Client: An arginine on a helix of my target, a GTPase HflX N-terminal domain-containing protein, meets both nonpolar and acidic side chains of my minibinder.

The target is: MANVIHGANVVVAGLFSARRKDHVEAMDELEAEVTRLGGLVTARFVQRRGVSGKGRVRGGAENMDRPYSSRTLMSTGKIREIADACVRTDATAVVFHNDLTDRQRRALSEIFGSAVLSIRELKEERRANG

The starting binder is: DKVYTEEEAEEIIAYHERLRANARRRGPEALRRRIRFIIRELKREFGDNMPEEVKEYIRELEEELASI

The predicted pose of the binder on its target:
């Protein structure tokens, strides 16, 4: 069994509704979990839905909860920033605060050229090994 | 089908070049996967509005893929 986080450079990312007031704490927890597993967090990306652009359209709260993309979760521009960071920091894993659909995980793994996990998967893997 | 300026197309190509160079350092299997992915992404992003410079880039990618 390979722990993809141990000894790896890791980028962390999260998409949050503008209603989430705890997004900083959530990202801190994610970074702490990566560190506990022996990874080094080399970059951190947060995208918030509904603070700019379409956040003031009708149905505001529902729009804030939807991903920017069903394929990649986050906007194309943000995803390219993350991919560039993976190259720049030689990251072999990207860990998301968000649960990812199978489609999203596959697309993101292809884009980043790395392992892609969610915080839920990290916590499940830790319990299984502990 | 977004219409891209010449500058935007050049930036997209430069982005993919950085990722291709990284994949080349990791080995031929990684490079093949990356090249196939770049071609697919460029076709998705540009669709029927693909500039000639992007078509030329894809041809270069296809040549490299055939050689590895």
């Amino acid at each position: 069994m390979a722990n993809v986080i141990h000894g790896a450079n890791v980028v962390v990312a999260g998409l949050f509704s503008a209603r989430r007031k705890d997004h900083v704490e959530a990202m801190d927890e994610l970074e702490a979990e990566v560190t506990r597993l022996g990874g080094l967090v080399t970059a951190r990306f947060v995208q918030r839905r509904g603070v700019s652009g379409k956040g003031r359209v009708r149905g505001g709260a529902e729009n804030m909860d939807r991903p920017y993309s069903s394929r990649t979760l986050m906007s194309t521009g943000k995803i390219r920033e993350i991919a560039d960071a993976c190259v720049r920091t030689d990251a072999t894993a990207v860990v998301f605060h968000n649960d990812l659909t199978d489609r999203q995980r596959r697309a993101l793994s292809e884009i980043f050229g790395s392992a892609v996990l969610s915080i839920r998967e990290l916590k499940e893997e830790r319990r299984a090994n502990g | 089908d977004k219409v891209y300026t010449e500058e935007e197309a050049e930036e997209i190509i430069a982005y993919h070049e950085r990722l291709r160079a990284n994949a080349r350092r990791r080995g031929p299997e990684a490079l093949r996967r990356r090249i196939r992915f770049i071609i697919r992404e460029l076709k998705r992003e540009f669709g029927d509005n693909m500039p000639e410079e992007v078509k030329e880039y894809i041809r270069e990618l296809e040549e490299e893929l055939a050689s590895i």

Consultant: That is the target's R80, part of a site facing binder helices 1 and 2. Every structure and binding verdict here comes from prediction, not measurement. Each trial makes replacements in the parent, the best binder so far, and only an improvement is carried forward.

Client: Explain what R40K does to binding.

Consultant: It impairs predicted binding. R40, on binder helix 2, forms a salt bridge with the target's E110. Lysine keeps the charge, but the variant has no reliable placement, suggesting that arginine's reach or forked tip matters.

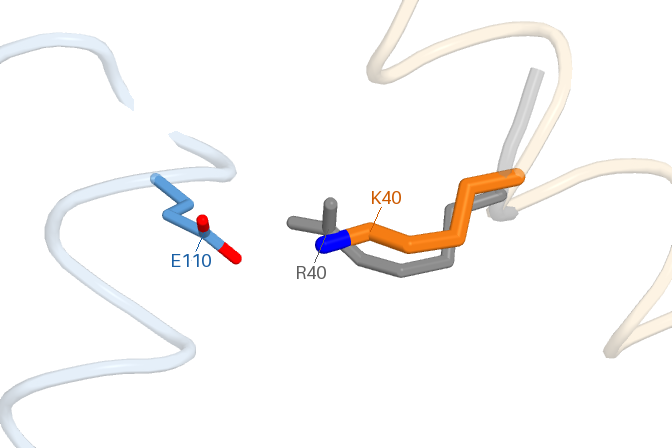
R40K beside target E110, with the old side chain gray, the new one orange and target residues blue. The close-ups each come from a single predicted structure, whose polar contacts are dashed; the description keeps to bonds found in a majority of the models.

Client: Is R40A likely to hurt the interaction?

Consultant: Yes, it is predicted to hurt badly. Alanine has neither the charge nor the length to pair with target E110, and no dependable complex emerges.

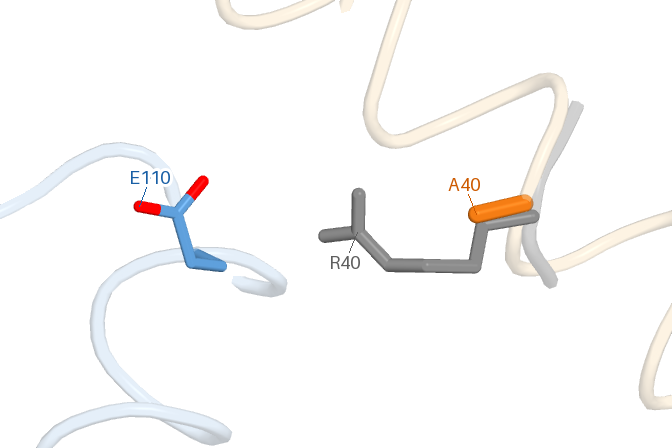
R40A beside target E110.

Client: Does Y15F reduce affinity?

Consultant: No, it raises predicted affinity greatly and joins the parent. On binder helix 1, either ring rests against target R80, A83 and D84, so the contacts don't explain the gain. Perhaps tyrosine's hydroxyl is costly to bury there.

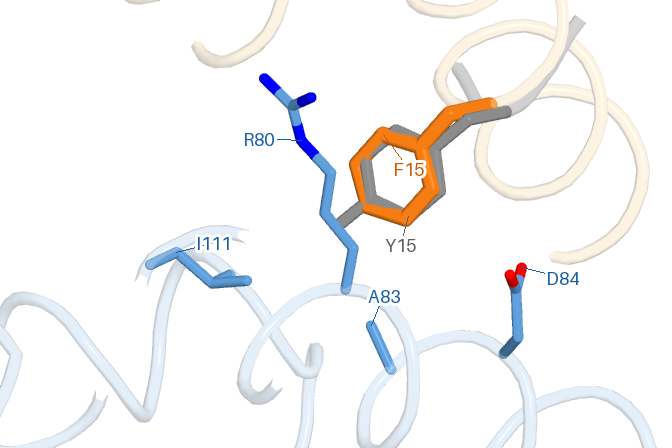
Y15F among target R80, A83, D84 and I111.

Client: What happens to affinity with N22H?

Consultant: Computed affinity rises, and H22 is kept. Like asparagine, this helix 1 histidine lies against target V87, and the binder's L19 now does too. The ring may fit that nonpolar spot better.

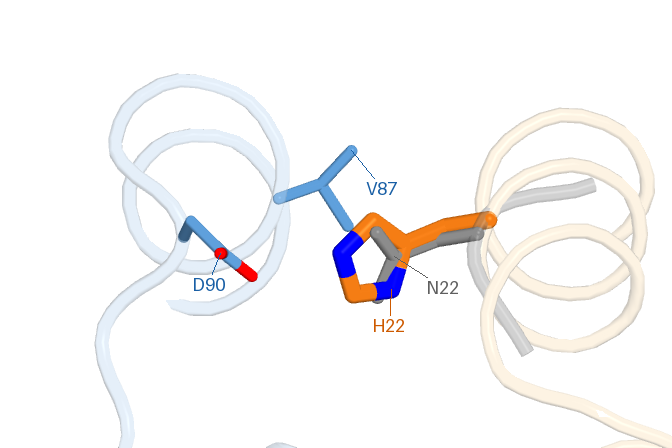
N22H near target V87 and D90.

Client: Does the E41Y variant bind less or more avidly than the parent?

Consultant: Far less avidly, by prediction. Binder helix 2 gives up its salt bridge to target R71, and the binding arrangement becomes uncertain. A neutral ring apparently cannot stand in for the carboxylate.

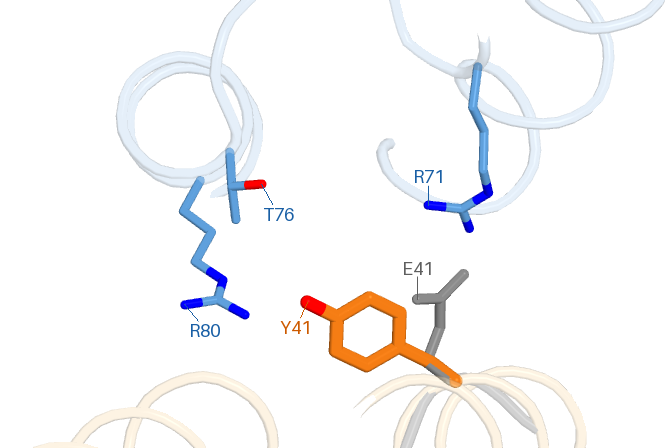
E41Y overlaid on the parent's pose, near target R71, T76 and R80.

Client: Is binding better with H16Y/R34K/R36E/E53A?

Consultant: Yes, it is predicted to be better, and all four enter the parent. In the binder, Y16 grazes target R80, where histidine had no stable contact, and K34 keeps arginine's hydrogen bonds to the backbone of target E110 and I111. Binder positions 36, on helix 2, and 53, on helix 3, make no lasting contact before or after, while L19 eases away from target V87. No single replacement can take the credit.

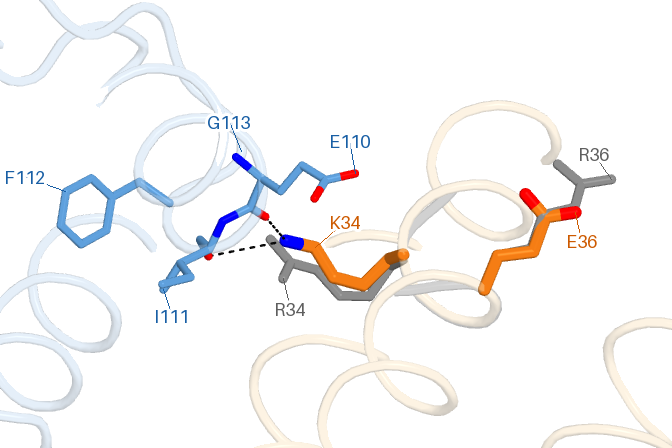
R34K and R36E with target E110, I111, F112 and G113.

Client: Explain what F15R does to binding.

Consultant: It severely impairs modelled binding, leaving no trustworthy pose. The ring lying on target R80, A83 and D84 gives way to a positive charge, which probably packs poorly and may repel R80.

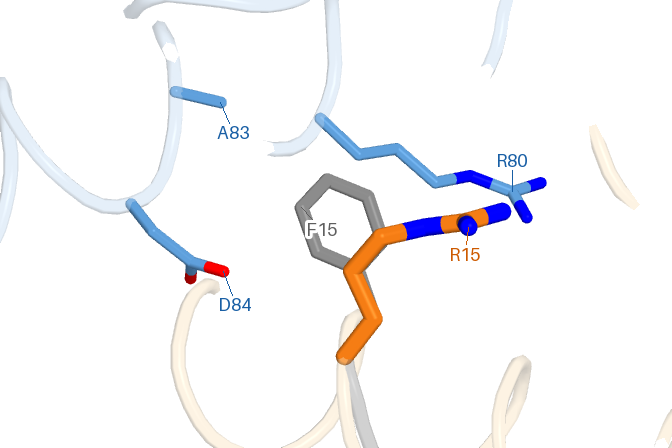
F15R overlaid on the parent's pose, near target R80, A83 and D84.

Client: Is F37Y likely to hurt the interaction?

Consultant: Yes, it is expected to hurt. Both rings sit on binder helix 2 against target E110 and I111, so the contacts offer no explanation. The added hydroxyl may lose water without finding a partner.

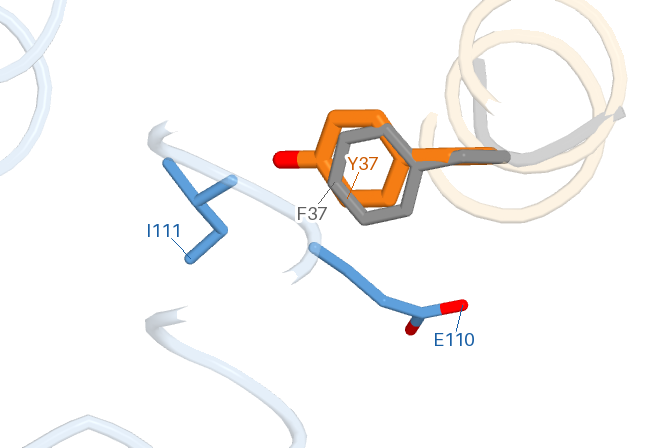
F37Y against target E110 and I111.

Client: Does L19E/F37M/R40K/R44K reduce affinity?

Consultant: Yes, it sharply reduces predicted affinity, and the docking is unclear. In the parent, L19 brushes target A83, V87 and I111, an unpromising place for an acid. The binder also loses its F37 ring and repeats R40K, already unfavorable alone, while position 44 stays positive where the parent approaches target R71. The individual effects cannot be separated.

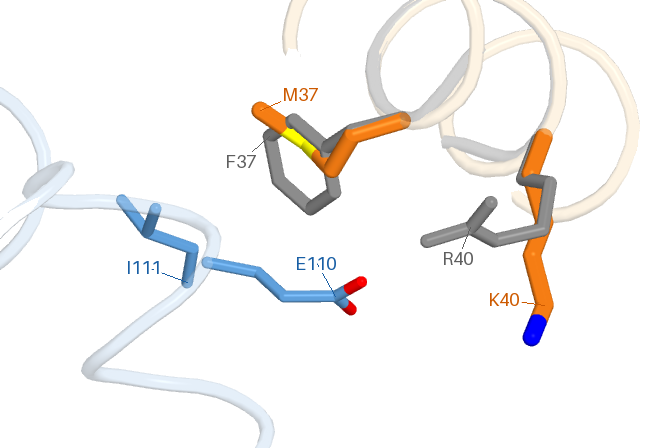
F37M and R40K overlaid on the parent's pose, near target E110 and I111.

Client: What happens to affinity with R18E/L19P/H22I/E45P?

Consultant: Computed affinity falls steeply, with no settled pose. The parent's R18 and E45 form salt bridges with target D84 and R80, respectively, and its H22 by now hydrogen-bonds to target D90. The replacements remove all that chemistry and put prolines into both contacting helices, so several causes are plausible.

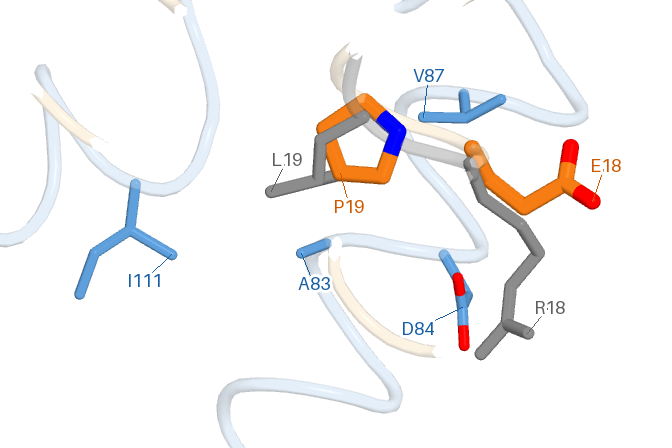
R18E and L19P overlaid on the parent's pose, near target A83, D84, V87 and I111.

Client: Does the K34Q variant bind less or more avidly than the parent?

Consultant: Much less avidly, in the prediction. The binder's K34 donates hydrogen bonds to the backbone of target E110 and I111, whereas glutamine only skims E110. The bond from binder H22 to target D90 also disappears. Those backbone carbonyls seem to prefer a long, positively charged donor.

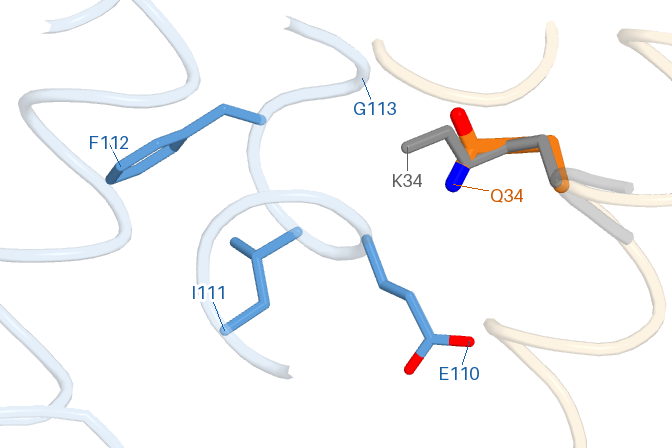
K34Q near target E110, I111, F112 and G113.

Client: Is binding better with R18H?

Consultant: No, predicted binding is far worse, and the binder cannot be placed reliably. Histidine is shorter than arginine and mostly neutral, so it probably cannot sustain the salt bridge from binder helix 1 to target D84.

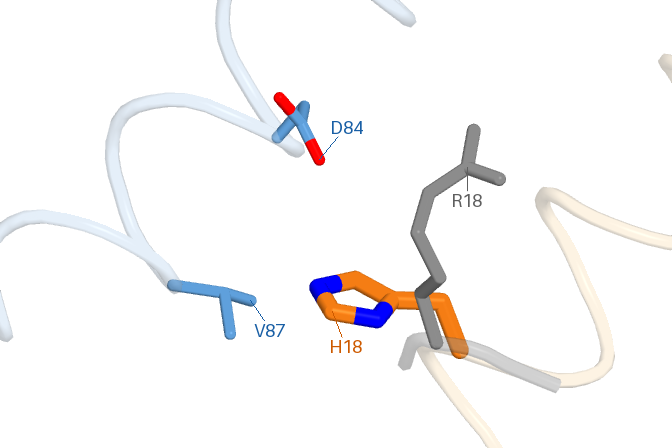
R18H near target D84 and V87.

Client: Explain what F15L does to binding.

Consultant: It greatly impairs computed binding, and no convincing complex forms. Leucine is still nonpolar, so that property alone seems insufficient. The surface of target R80, A83 and D84 may need a broad, flat ring.

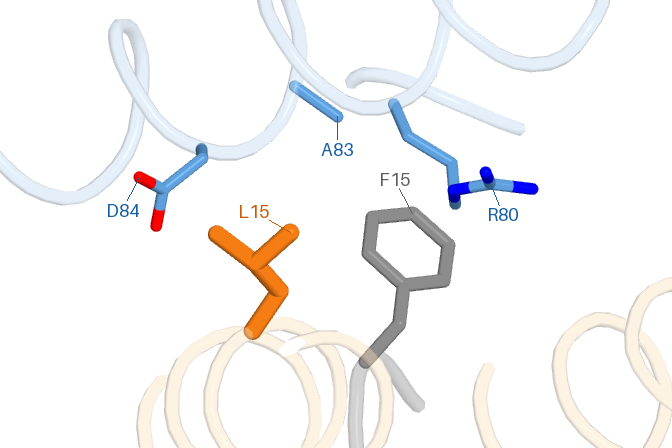
F15L beside target R80, A83 and D84.

Client: Is E45K likely to hurt the interaction?

Consultant: Yes, the predicted harm is large. E45 on binder helix 2 pairs with target R80, while lysine finds no lasting partner. Reversing the charge probably turns attraction into repulsion.

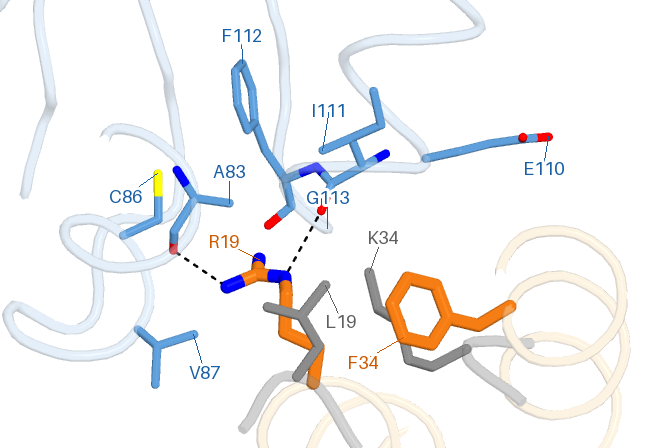
E45K beside target R80.

Client: Does I12F/Y16A/L19R/E45R reduce affinity? Before that one, though, take R18M/L19R/R25Q/K34F.

Consultant: That last set belongs between F15L and E45K, against the same parent, and it sharply reduces predicted affinity, leaving the pose unresolved. The binder loses the side chains that pair with target D84 and bond to the backbone of target E110 and I111. It also gains a charge at position 19, beside nonpolar target residues, and alters R25, which only grazes target V87. Any of these may contribute.

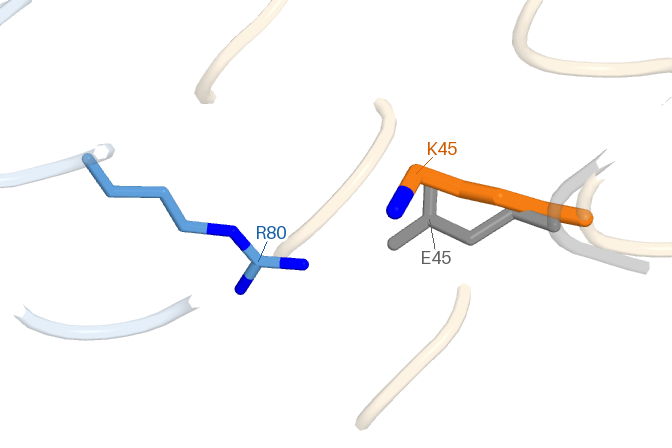
E45K beside target R80.

Client: And what happens to affinity with I12F/Y16A/L19R/E45R?

Consultant: Predicted affinity falls a long way, with no clear placement. The parent's I12 and Y16 lightly touch target R80, and its E45 pairs with it. Reversing that charge is a likely cause, given E45K, though the other replacements may add to the loss.

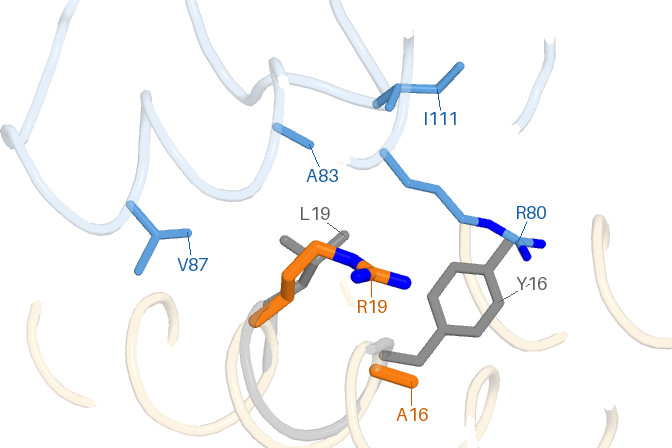
L19R and Y16A overlaid on the parent's pose, near target R80, A83, V87 and I111.

Client: Does the R40Y variant bind less or more avidly than the parent?

Consultant: Less avidly, as modelled. The salt bridge to target E110 goes, and tyrosine holds no stable contact in its place. Together with lysine and alanine, this suggests that the position needs arginine's combination of charge and shape.

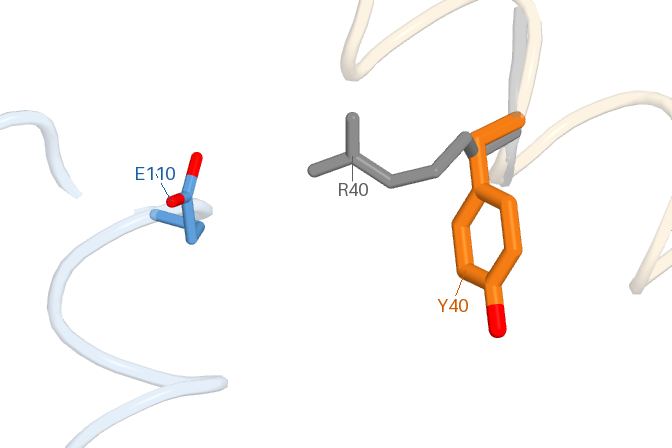
R40Y beside target E110.

Client: Is binding better with I12V/F15L/R26K/K34D?

Consultant: No, it is predicted to be far worse, without a credible pose. F15L is already damaging alone, and aspartate at binder position 34 cannot donate hydrogen bonds to the target backbone. The parent's R26 pairs with target D90 and bonds to the backbone of target G113, which lysine may not manage together. I12V trims a light contact with target R80. The blame cannot be apportioned.

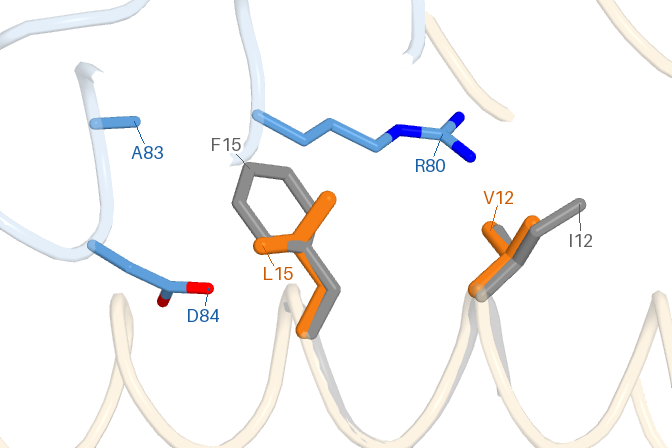
F15L and I12V overlaid on the parent's pose, near target R80, A83 and D84.

Client: Which design comes out best overall?

Consultant: The one carrying Y15F/H16Y/N22H/R34K/R36E/E53A, predicted to bind far better than the start, with a confidently modelled interface: DKVYTEEEAEEIIAFYERLRAHARRRGPEALRRKIEFIIRELKREFGDNMPEAVKEYIRELEEELASI

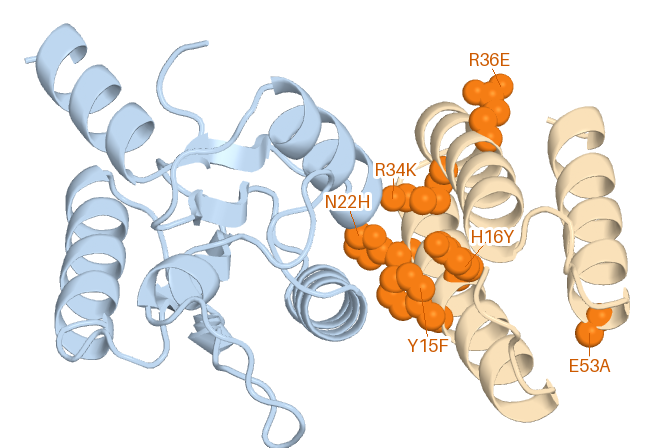
The whole final complex, with the target pale blue, the binder pale orange and side chains that differ from the start as orange spheres.

Client: What does this target want from a binder?

Consultant: The predictions favor phenylalanine at binder position 15, against target R80, A83 and D84, and at 37, against target E110 and I111. Histidine at 22 suits target V87 and D90. Around these rings they favor complementary charges: binder R18 with target D84, R26 with target D90, R40 with target E110, E41 with target R71, and E45 with target R80. Binder position 34 calls for a long, positive donor, lysine or arginine, to reach the target backbone.

They disfavor hydroxyls on either phenylalanine, leucine or arginine at 15, glutamine at 34, and neutralizing or reversing the salt bridges tested. Even keeping the charge may not be enough, as lysine at 40 shows.